The target is a carbohydrate-binding family 25 protein from Syntrophomonadaceae: MASEIRMQGGVVASPYPVNTGENLKIIYNGLLAQSGADRVFLHMGYGPSTHWASIHDQEMMRTDRGFETTLKVERPDRINFCFKDSANNWDNNNGMNWSV

The starting binder is an 84-residue minibinder: QQQQQQQQSQEQQAFMQIFAMILRFLMRKYGGRISFREFRRKFRRLARRNARGMSKRERRRFFRFMMRRLAYYFRNQQRRRRRQ

In silico complex, binder last:
Amino acid sequence: MASEIRMQGGVVASPYPVNTGENLKIIYNGLLAQSGADRVFLHMGYGPSTHWASIHDQEMMRTDRGFETTLKVERPDRINFCFKDSANNWDNNNGMNWSV
Amino acid sequence: QQQQQQQQSQEQQAFMQIFAMILRFLMRKYGGRISFREFRRKFRRLARRNARGMSKRERRRFFRFMMRRLAYYFRNQQRRRRRQ
């Protein structure tokens, strides 16, 4: 019954919904990946979309689906995120970011 | 929202979208059949076409972004081939 959520801009997250204590997998094949990025980093935080708390950065692994990583959900809050590559270019979903 | 201020400006997002579009077009049309120099020449020409209507200063920022990103792309492609 648990499934994934496909979001605009080349992002997939699973499971959806995700509970505190569970592992969340994020797959990214968006703008940075389409523009030749060699290394991509997840940039994430908890709480309201206007104020991210407990900021965490994590390098993602290249796979056949783009870039992937798994993180343990440590708070019951909304998880907000975007991506950065090794050239310090960002993909923030045209300012909207992503949330689960 | 302070952490989101580390993110690229809206302009840089738009430039990257144009970059990805041109890159996809050239890779589909020429792939690996032309030299890096030839690819760069064709890329610059298409970038110029997409800069119509930009101010002089905006065009300068645009071309700097595009050519820097293209160099980054080719460096990454060379590294991937060596690892494979």
């Amino acid at each position: 019954m648990a499934s994934e959520i496909r979001m605009q801009g080349g992002v997939v997250a699973s499971p959806y919904p995700v509970n505190t204590g569970e592992n969340l997998k994020i797959i990214y094949n968006g703008l940075l990946a389409q523009s030749g990025a060699d290394r991509v980093f997840l940039h994430m935080g908890y709480g309201p979309s206007t104020h991210w708390a407990s900021i965490h950065d994590q390098e993602m692994m290249r796979t056949d689906r783009g870039f992937e990583t798994t993180l343990k959900v440590e708070r019951p809050d909304r998880i907000n995120f975007c991506f950065k590559d090794s050239a310090n270019n960002w993909d923030n979903n045209n300012g909207m970011n992503w949330s689960v | 929202q302070q952490q989101q201020q580390q993110q690229q400006s809206q302009e840089q997002q738009a430039f990257m979208q144009i970059f990805a579009m041109i890159l996809r077009f050239l890779m589909r049309k020429y792939g690996g059949r032309i030299s890096f120099r030839e690819f760069r020449r064709k890329f610059r020409r298409l970038a110029r076409r997409n800069a119509r209507g930009m101010s002089k200063r905006e065009r300068r920022r645009f071309f700097r972004f595009m050519m820097r990103r293209l160099a980054y792309y080719f460096r990454n492609q060379q590294r991937r081939r060596r690892r494979q």

The site takes in a short target helix carrying Leu31 and Ser35, the loop from Gly36 to Asp38, and a stretch from Asp85 to Asn94. The binder meets it with its first and third helices. All structures and effects here come from computer predictions, not measurements. Each variant is compared with the parent sequence, the best design up to that point.

## Variant 1: the first helix

What happens when the binder takes Gln4Leu, Ala20Ser and Leu23Pro?

Result: The set is predicted to be severely damaging, and the variant cannot be placed reliably on the target. In the parent, Leu23 rests against target Ser35, Ala20 skims the same helix, and Gln4 has no lasting contact. Proline disrupts helical hydrogen bonding, making Leu23Pro the likeliest culprit, though it is not tested alone.

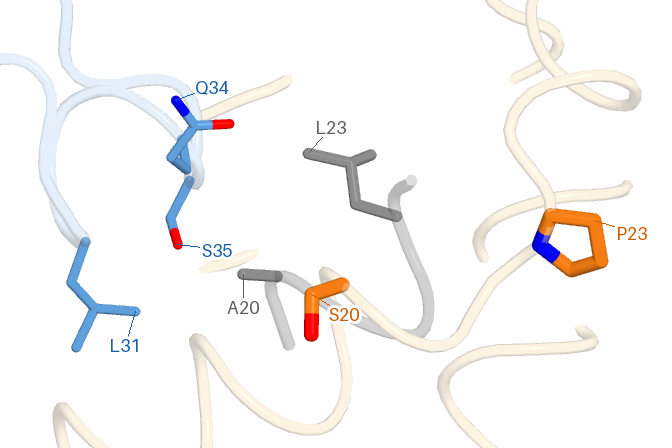
Ala20Ser and Leu23Pro overlaid on the parent pose near Leu31, Gln34 and Ser35, with old side chains gray, new ones orange and target residues blue. In every panel, a dashed line is a polar contact in that particular model; the text counts only contacts that most of the models share.

## Variant 2: positions 4, 7 and 73

How do Gln4Met, Gln7Arg and Tyr73Glu fare?

Result: Computed binding goes down sharply, and no dependable complex emerges. Binder Gln4 and Gln7 make little contact in the parent, but Tyr73 covers target Gly36. Glycine leaves backbone exposed for a flat ring to lie on, and a charged glutamate may be a poor substitute.

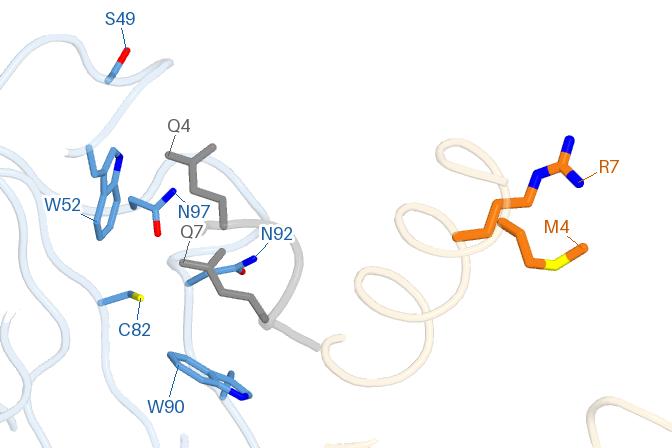
Gln7Arg and Gln4Met overlaid on the parent pose, with target Trp52, Trp90, Asn92 and Asn97.

## Variant 3: positions 1, 4 and 76

What do Gln1Tyr, Gln4Leu and Asn76Arg do together?

Result: They are predicted to be damaging. Binder positions 1 and 4 stay clear of the target. Arg76 keeps the asparagine's contact with target Asp38, but loses its hydrogen bond to the Gly36 backbone and brings positive charge near target Arg62. Repulsion may contribute, although binder Arg80 leaves that same neighbor.

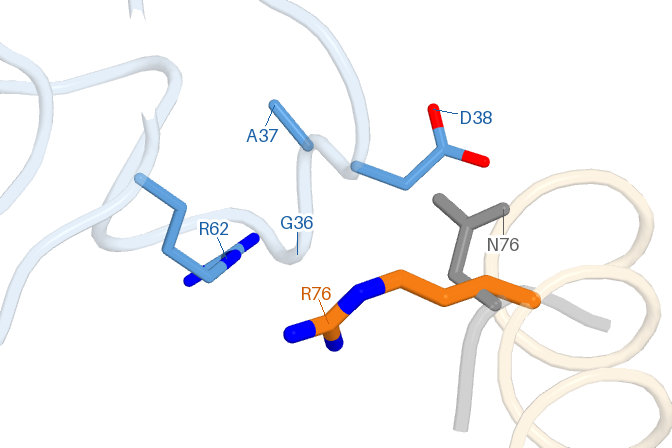
Asn76Arg beside target Gly36, Asp38 and Arg62.

## Variant 4: positions 7, 65 and 79

What follows from Gln7Phe, Phe65Tyr and Arg79Ala?

Result: Computed binding drops a long way. All three binder positions are marginal: Phe7 grazes target Trp90, Tyr65 grazes Asn89 as phenylalanine does, and Ala79 gives up a faint contact with Asp38. Elsewhere some packing is gained, but binder Met16 leaves target Ser35 and Asn89, and Arg69 loses its hydrogen bond to Asn89. The harm may therefore be indirect.

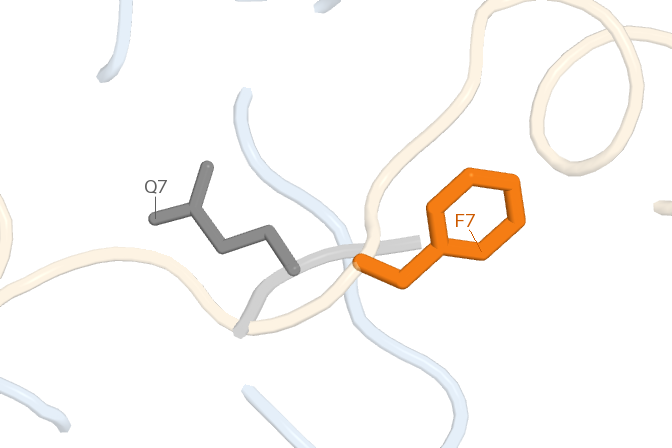
Gln7Phe, with the parent overlaid on the new pose and no target residue near enough to draw.

## Variant 5: positions 1, 65 and 69

How does the binder respond to Gln1Leu, Phe65His and Arg69Gln?

Result: The combination is predicted to be very damaging. Contacts at binder positions 1 and 65 stay minimal. Gln69 preserves the arginine's hydrogen bonds to the target's Ser35 backbone and Asn89, but a neutral amide cannot keep the salt bridge with Asp85. That lost charge pair is a plausible cause.

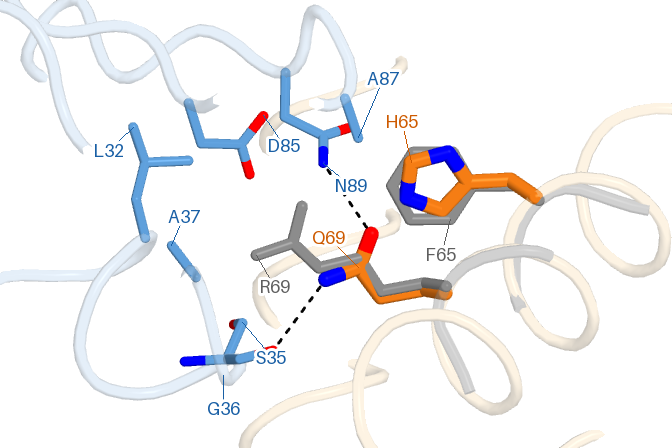
Arg69Gln and Phe65His near target Ser35, Asp85 and Asn89.

## Variant 6: positions 2, 5 and 16

What is the effect of Gln2Pro, Gln5Asn and Met16Leu?

Result: Computed binding goes up, and this variant becomes the parent sequence. Binder position 2, previously free, now tucks a proline against target Cys82, Trp90 and Asn92, while position 5 stays free. Leu16 keeps the methionine's hydrophobic contact with target Leu31 but not those with Ser35 and Asn89. Binder Gln13 trades a hydrogen bond to the Trp90 backbone for bonds to Asn92, and Gln17 loses its bond to Asn94. No single change can claim the gain.

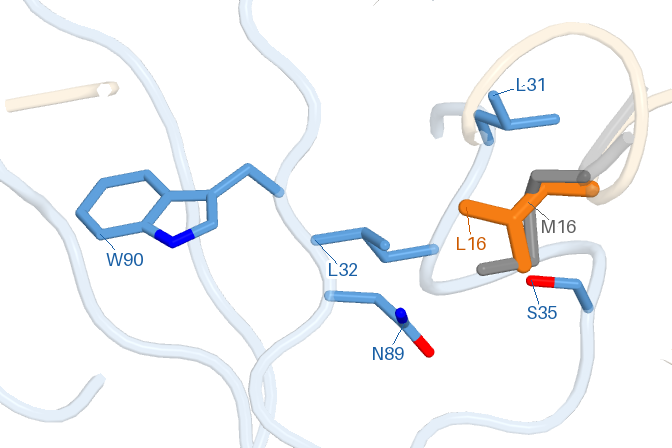
Met16Leu among target Leu31, Ser35 and Asn89.

## Variant 7: positions 16, 72 and 83

Where do Leu16Phe, Tyr72Arg and Arg83Lys lead?

Result: Computed binding falls steeply, leaving no trustworthy pose. In the parent, binder Tyr72 lies against target Ala37, Ser86 and Ala87 and hydrogen bonds to Ser86 and the Asp38 backbone. Arginine would struggle to copy that ring and hydroxyl, and Phe16 may crowd target Leu31. Binder Arg83 is only peripheral.

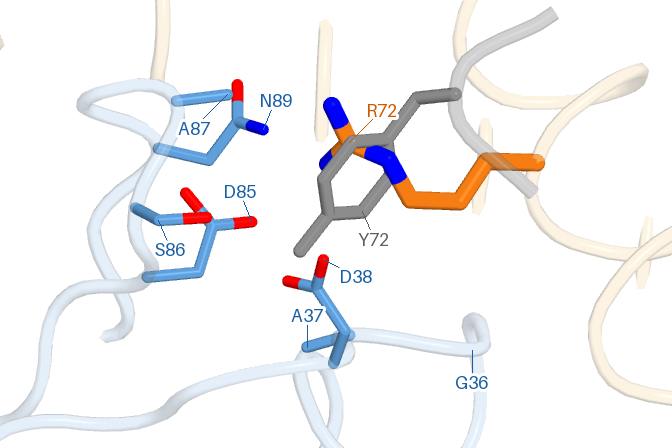
Tyr72Arg near target Ala37, Asp38, Ser86 and Ala87.

## Variant 8: position 3

What does Gln3Pro do alone?

Result: It is predicted to be tolerated, with no clear gain, so the parent stays. The glutamine has no regular partner, whereas the proline meets target Trp52. Proline often sits well on aromatic rings, but any benefit may be offset as binder Arg80 loses a salt bridge with target Asp38.

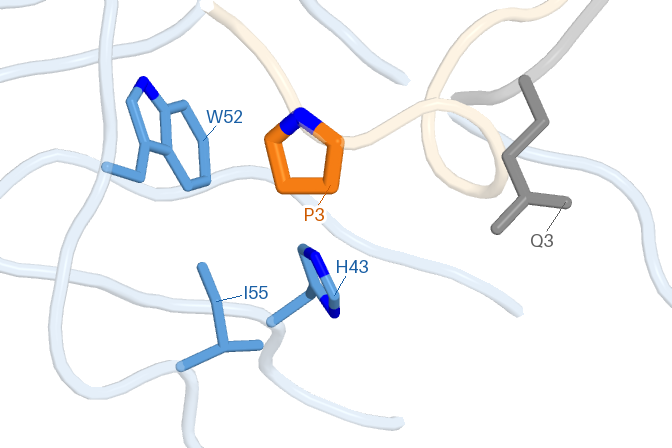
Gln3Pro near target His43, Trp52 and Ile55, with the parent overlaid on the new pose.

## Variant 9: positions 1, 23 and 76

How do Gln1Glu, Leu23Gln and Asn76His turn out?

Result: Heavy damage is predicted. Binder positions 1 and 23 only brush the target, before and after. His76 stays against target Asp38 without the hydrogen bond to Gly36. Binder Gln13 also loses its bonds to Asn92 and Asn94 and returns to the Trp90 backbone, suggesting a less favorable seat for the first helix.

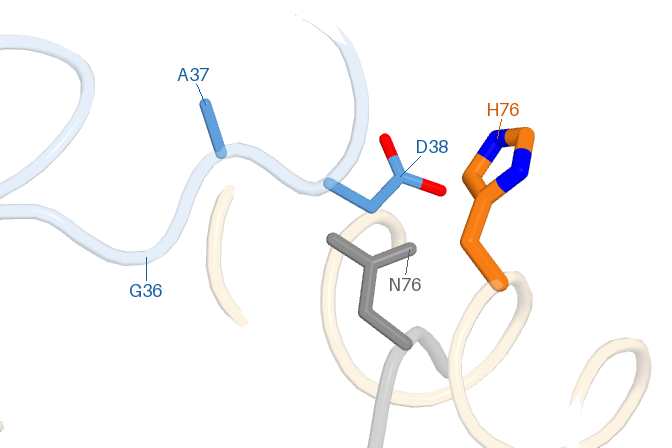
Asn76His beside target Gly36, Ala37 and Asp38.

## Variant 10: position 9

What comes of Ser9Gln?

Result: Computed binding is essentially unchanged, and the parent is kept. The binder's serine hydrogen bonds to target Asn92, while the longer glutamine leans on Asn92 and bonds to the Trp90 backbone. Binder Gln13 loses some contacts nearby, so this looks like an even exchange.

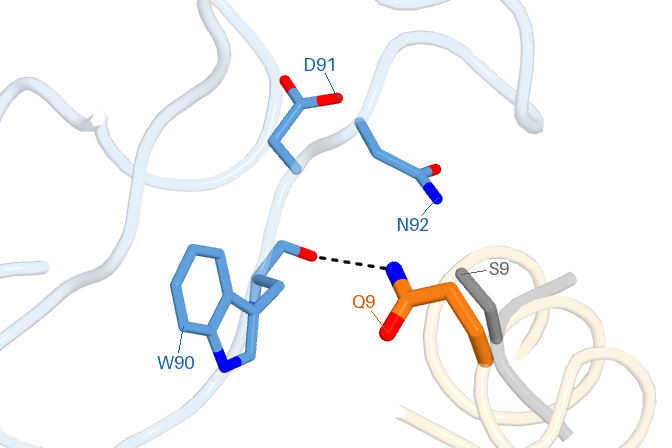
Ser9Gln with target Trp90, Asp91 and Asn92.

## Variant 11: positions 4 to 6

What about Gln4Pro, Asn5Pro and Gln6Ser?

Result: The trio is predicted to be tolerated but no better, and is not carried forward. Binder positions 4 and 5, free in the parent, now touch target Trp52 and Trp90 respectively, while Ser6 drops a slight contact with Asn94 and Gly95. Extra tail contacts with these tryptophans seem to add little.

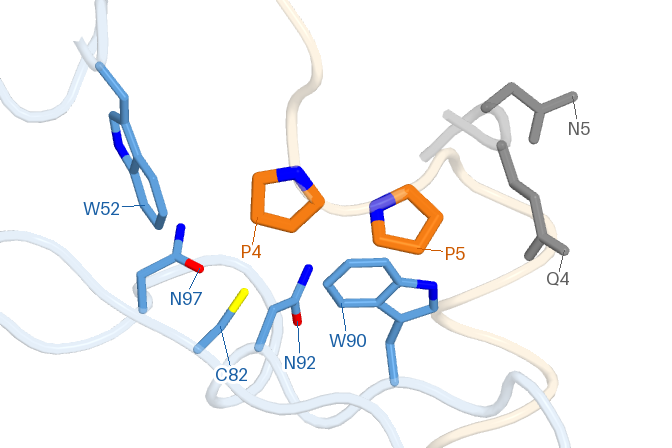
Gln4Pro and Asn5Pro near target Trp52 and Trp90, with the parent overlaid on the new pose.

## Variant 12: positions 2, 13 and 83

What do Pro2Val, Gln13Glu and Arg83Glu bring?

Result: Computed binding goes down. Val2 loses the proline's contacts around target Trp90, and Glu83 no longer grazes Asp38. Glu13 keeps backbone hydrogen bonds to target Asn92 and Asn94, but loses those to Asn93 and the Asn92 side chain. It also sets a negative charge beside Asp91, where a neutral amide probably fits better.

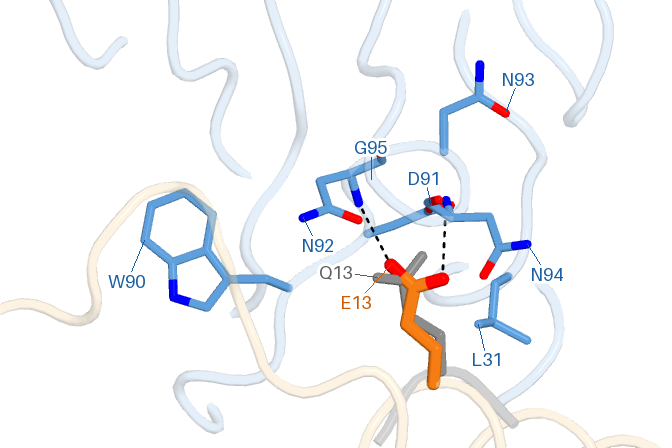
Gln13Glu near target Leu31, Asp91, Asn92 and Asn94.

## Variant 13: position 16

How does Leu16Tyr fare by itself?

Result: This one change is predicted to be severely damaging, with no credible bound arrangement. The binder's leucine nestles against target Leu31. Methionine also fits here, whereas both variants with an aromatic ring lose their pose, suggesting too little room for a rigid, bulky side chain.

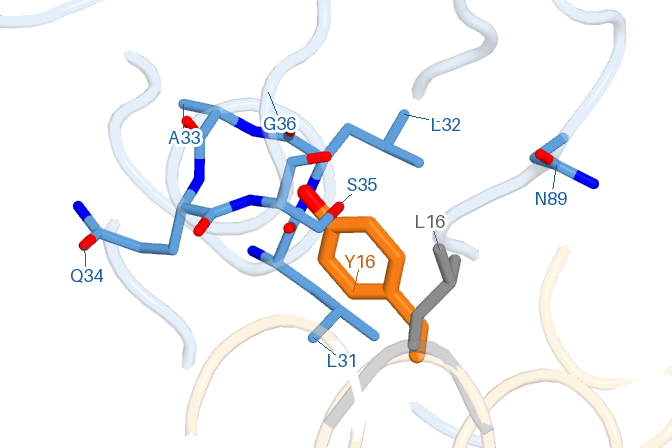
Leu16Tyr overlaid on the parent pose near target Leu31, Ser35 and Asn89.

## Variant 14: position 76

What happens with Asn76Gly?

Result: The change is predicted to be advantageous and joins the parent sequence. Glycine gives up the hydrogen bond to target Gly36 and hardly reaches Asp38. However, binder Tyr72 now presses against Asp38, and Arg80 against target Arg62. Removing the side chain may let the third helix settle closer, outweighing both the lost bond and glycine's usual cost in a helix.

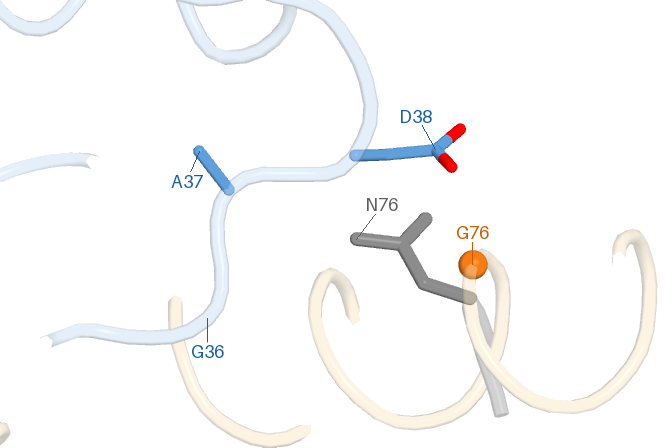
Asn76Gly beside target Gly36, Ala37 and Asp38.

## Variant 15: position 55

What does Ser55Pro do?

Result: Computed binding holds level, and the parent stands. Neither residue engages the target from this binder loop, which apparently accommodates proline.

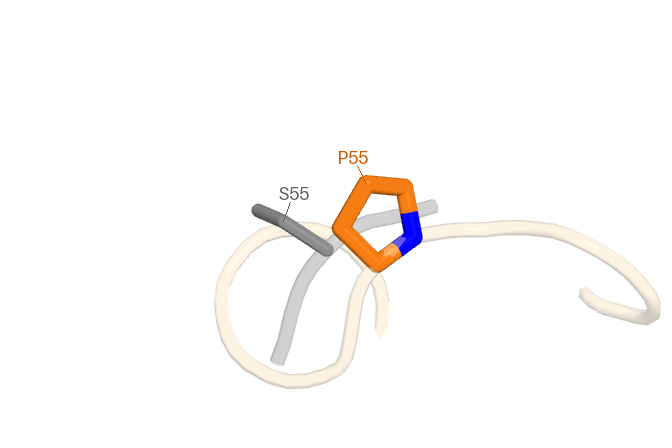
Ser55Pro, with no target residue close enough to show.

## Variant 16: positions 19, 23 and 65

What is the outcome of Phe19Ser, Leu23Phe and Phe65Leu?

Result: Computed binding plunges, and the binder's placement becomes uncertain. In the parent, Phe19 lies against target Ser35, Phe65 against Asn89, and Leu23 just reaches the target helix. Removing two rings and adding one elsewhere could upset both the interface and the binder's own packing.

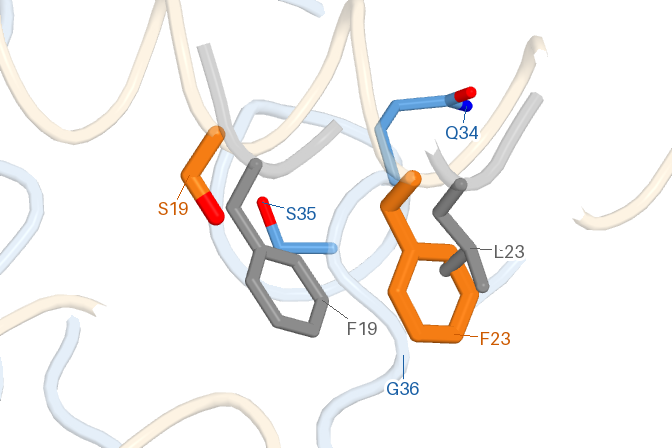
Leu23Phe and Phe19Ser near target Gln34, Ser35 and Gly36.

## Variant 17: positions 12, 19 and 80

How do Gln12Asn, Phe19Tyr and Arg80Glu play out?

Result: Together they are predicted to be highly damaging. Tyr19 keeps the contact with target Ser35, but the shorter Asn12 loses a hydrogen bond to Asn89. Glu80 abandons the salt bridge with target Asp38 and does not pair with Arg62 instead. Either loss could matter, and a new hydrogen bond from binder Tyr72 to Asp38 does not compensate.

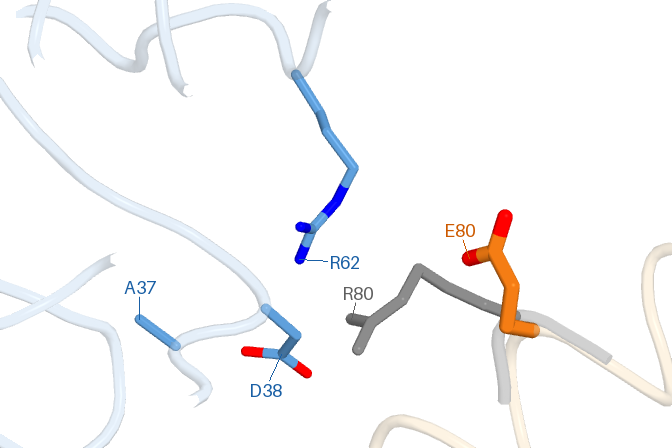
Arg80Glu with target Ala37, Asp38 and Arg62.

## Variant 18: positions 72, 76 and 80

What results from Tyr72Gln, Gly76Ala and Arg80Glu?

Result: Computed binding goes far down. Gln72 retains only a faint touch on target Ala87, losing the tyrosine's broad packing and hydrogen bonds. Ala76 contacts target Asp38, but Glu80 again forfeits the salt bridge, and binder Arg69 loses its bond to Asn89. The third helix seems to have lost much of its hold.

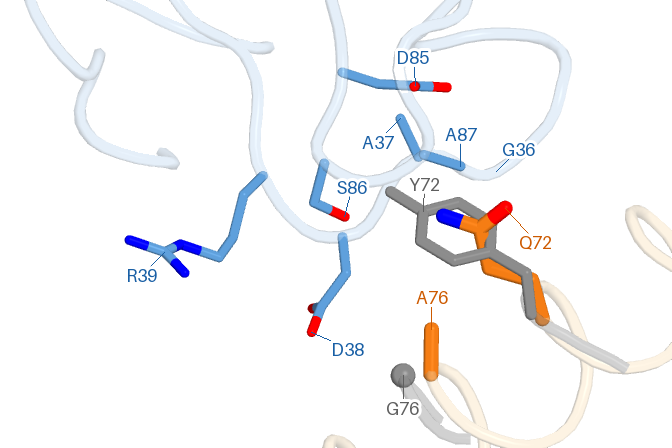
Tyr72Gln and Gly76Ala near target Asp38, Ser86 and Ala87.

## What this target wants

The best design is variant 14, which carries Gln2Pro, Gln5Asn, Met16Leu and Asn76Gly: QPQQNQQQSQEQQAFLQIFAMILRFLMRKYGGRISFREFRRKFRRLARRNARGMSKRERRRFFRFMMRRLAYYFRGQQRRRRRQ

Its interface is confidently modelled, and its computed binding exceeds that of the starting binder.

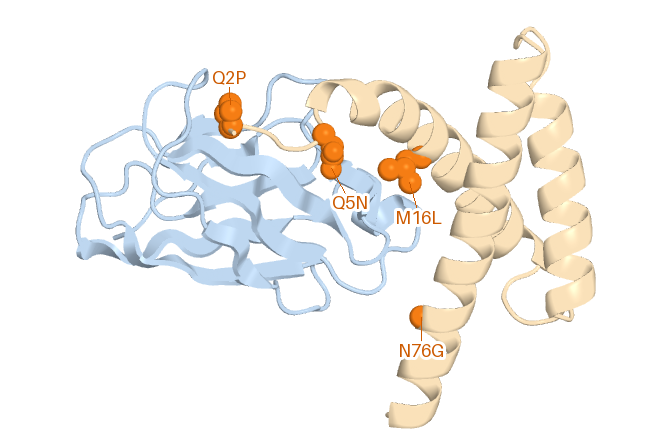
The final complex, with the target pale blue, the binder pale orange and side chains that differ from the start as orange spheres.

On the binder's first helix, the predictions favor a medium-sized, nonaromatic hydrophobic residue at position 16 against target Leu31, with Phe19 and Ala20 beside Ser35. Neutral glutamines at 12 and 13 supply hydrogen bonds to target Asn89, Asn92 and Asn94.

On the third helix, they favor Arg69 paired with target Asp85, Tyr72 spanning Ala37, Asp38, Ser86 and Ala87, and rings at 65 and 73 against Asn89 and Gly36. Glycine is preferred at 76, with positive charge at 79 and 80 facing target Asp38. The binder's tail can reach target Trp52 and Trp90, but further prolines there bring no predicted gain.

The predictions argue against aromatic bulk at binder position 16, proline within the first helix, and acidic residues facing target Asp38 or Asp91. The effects of Leu16Tyr and Asn76Gly are seen in isolation, while most of the other preferences are inferred from contacts and grouped changes.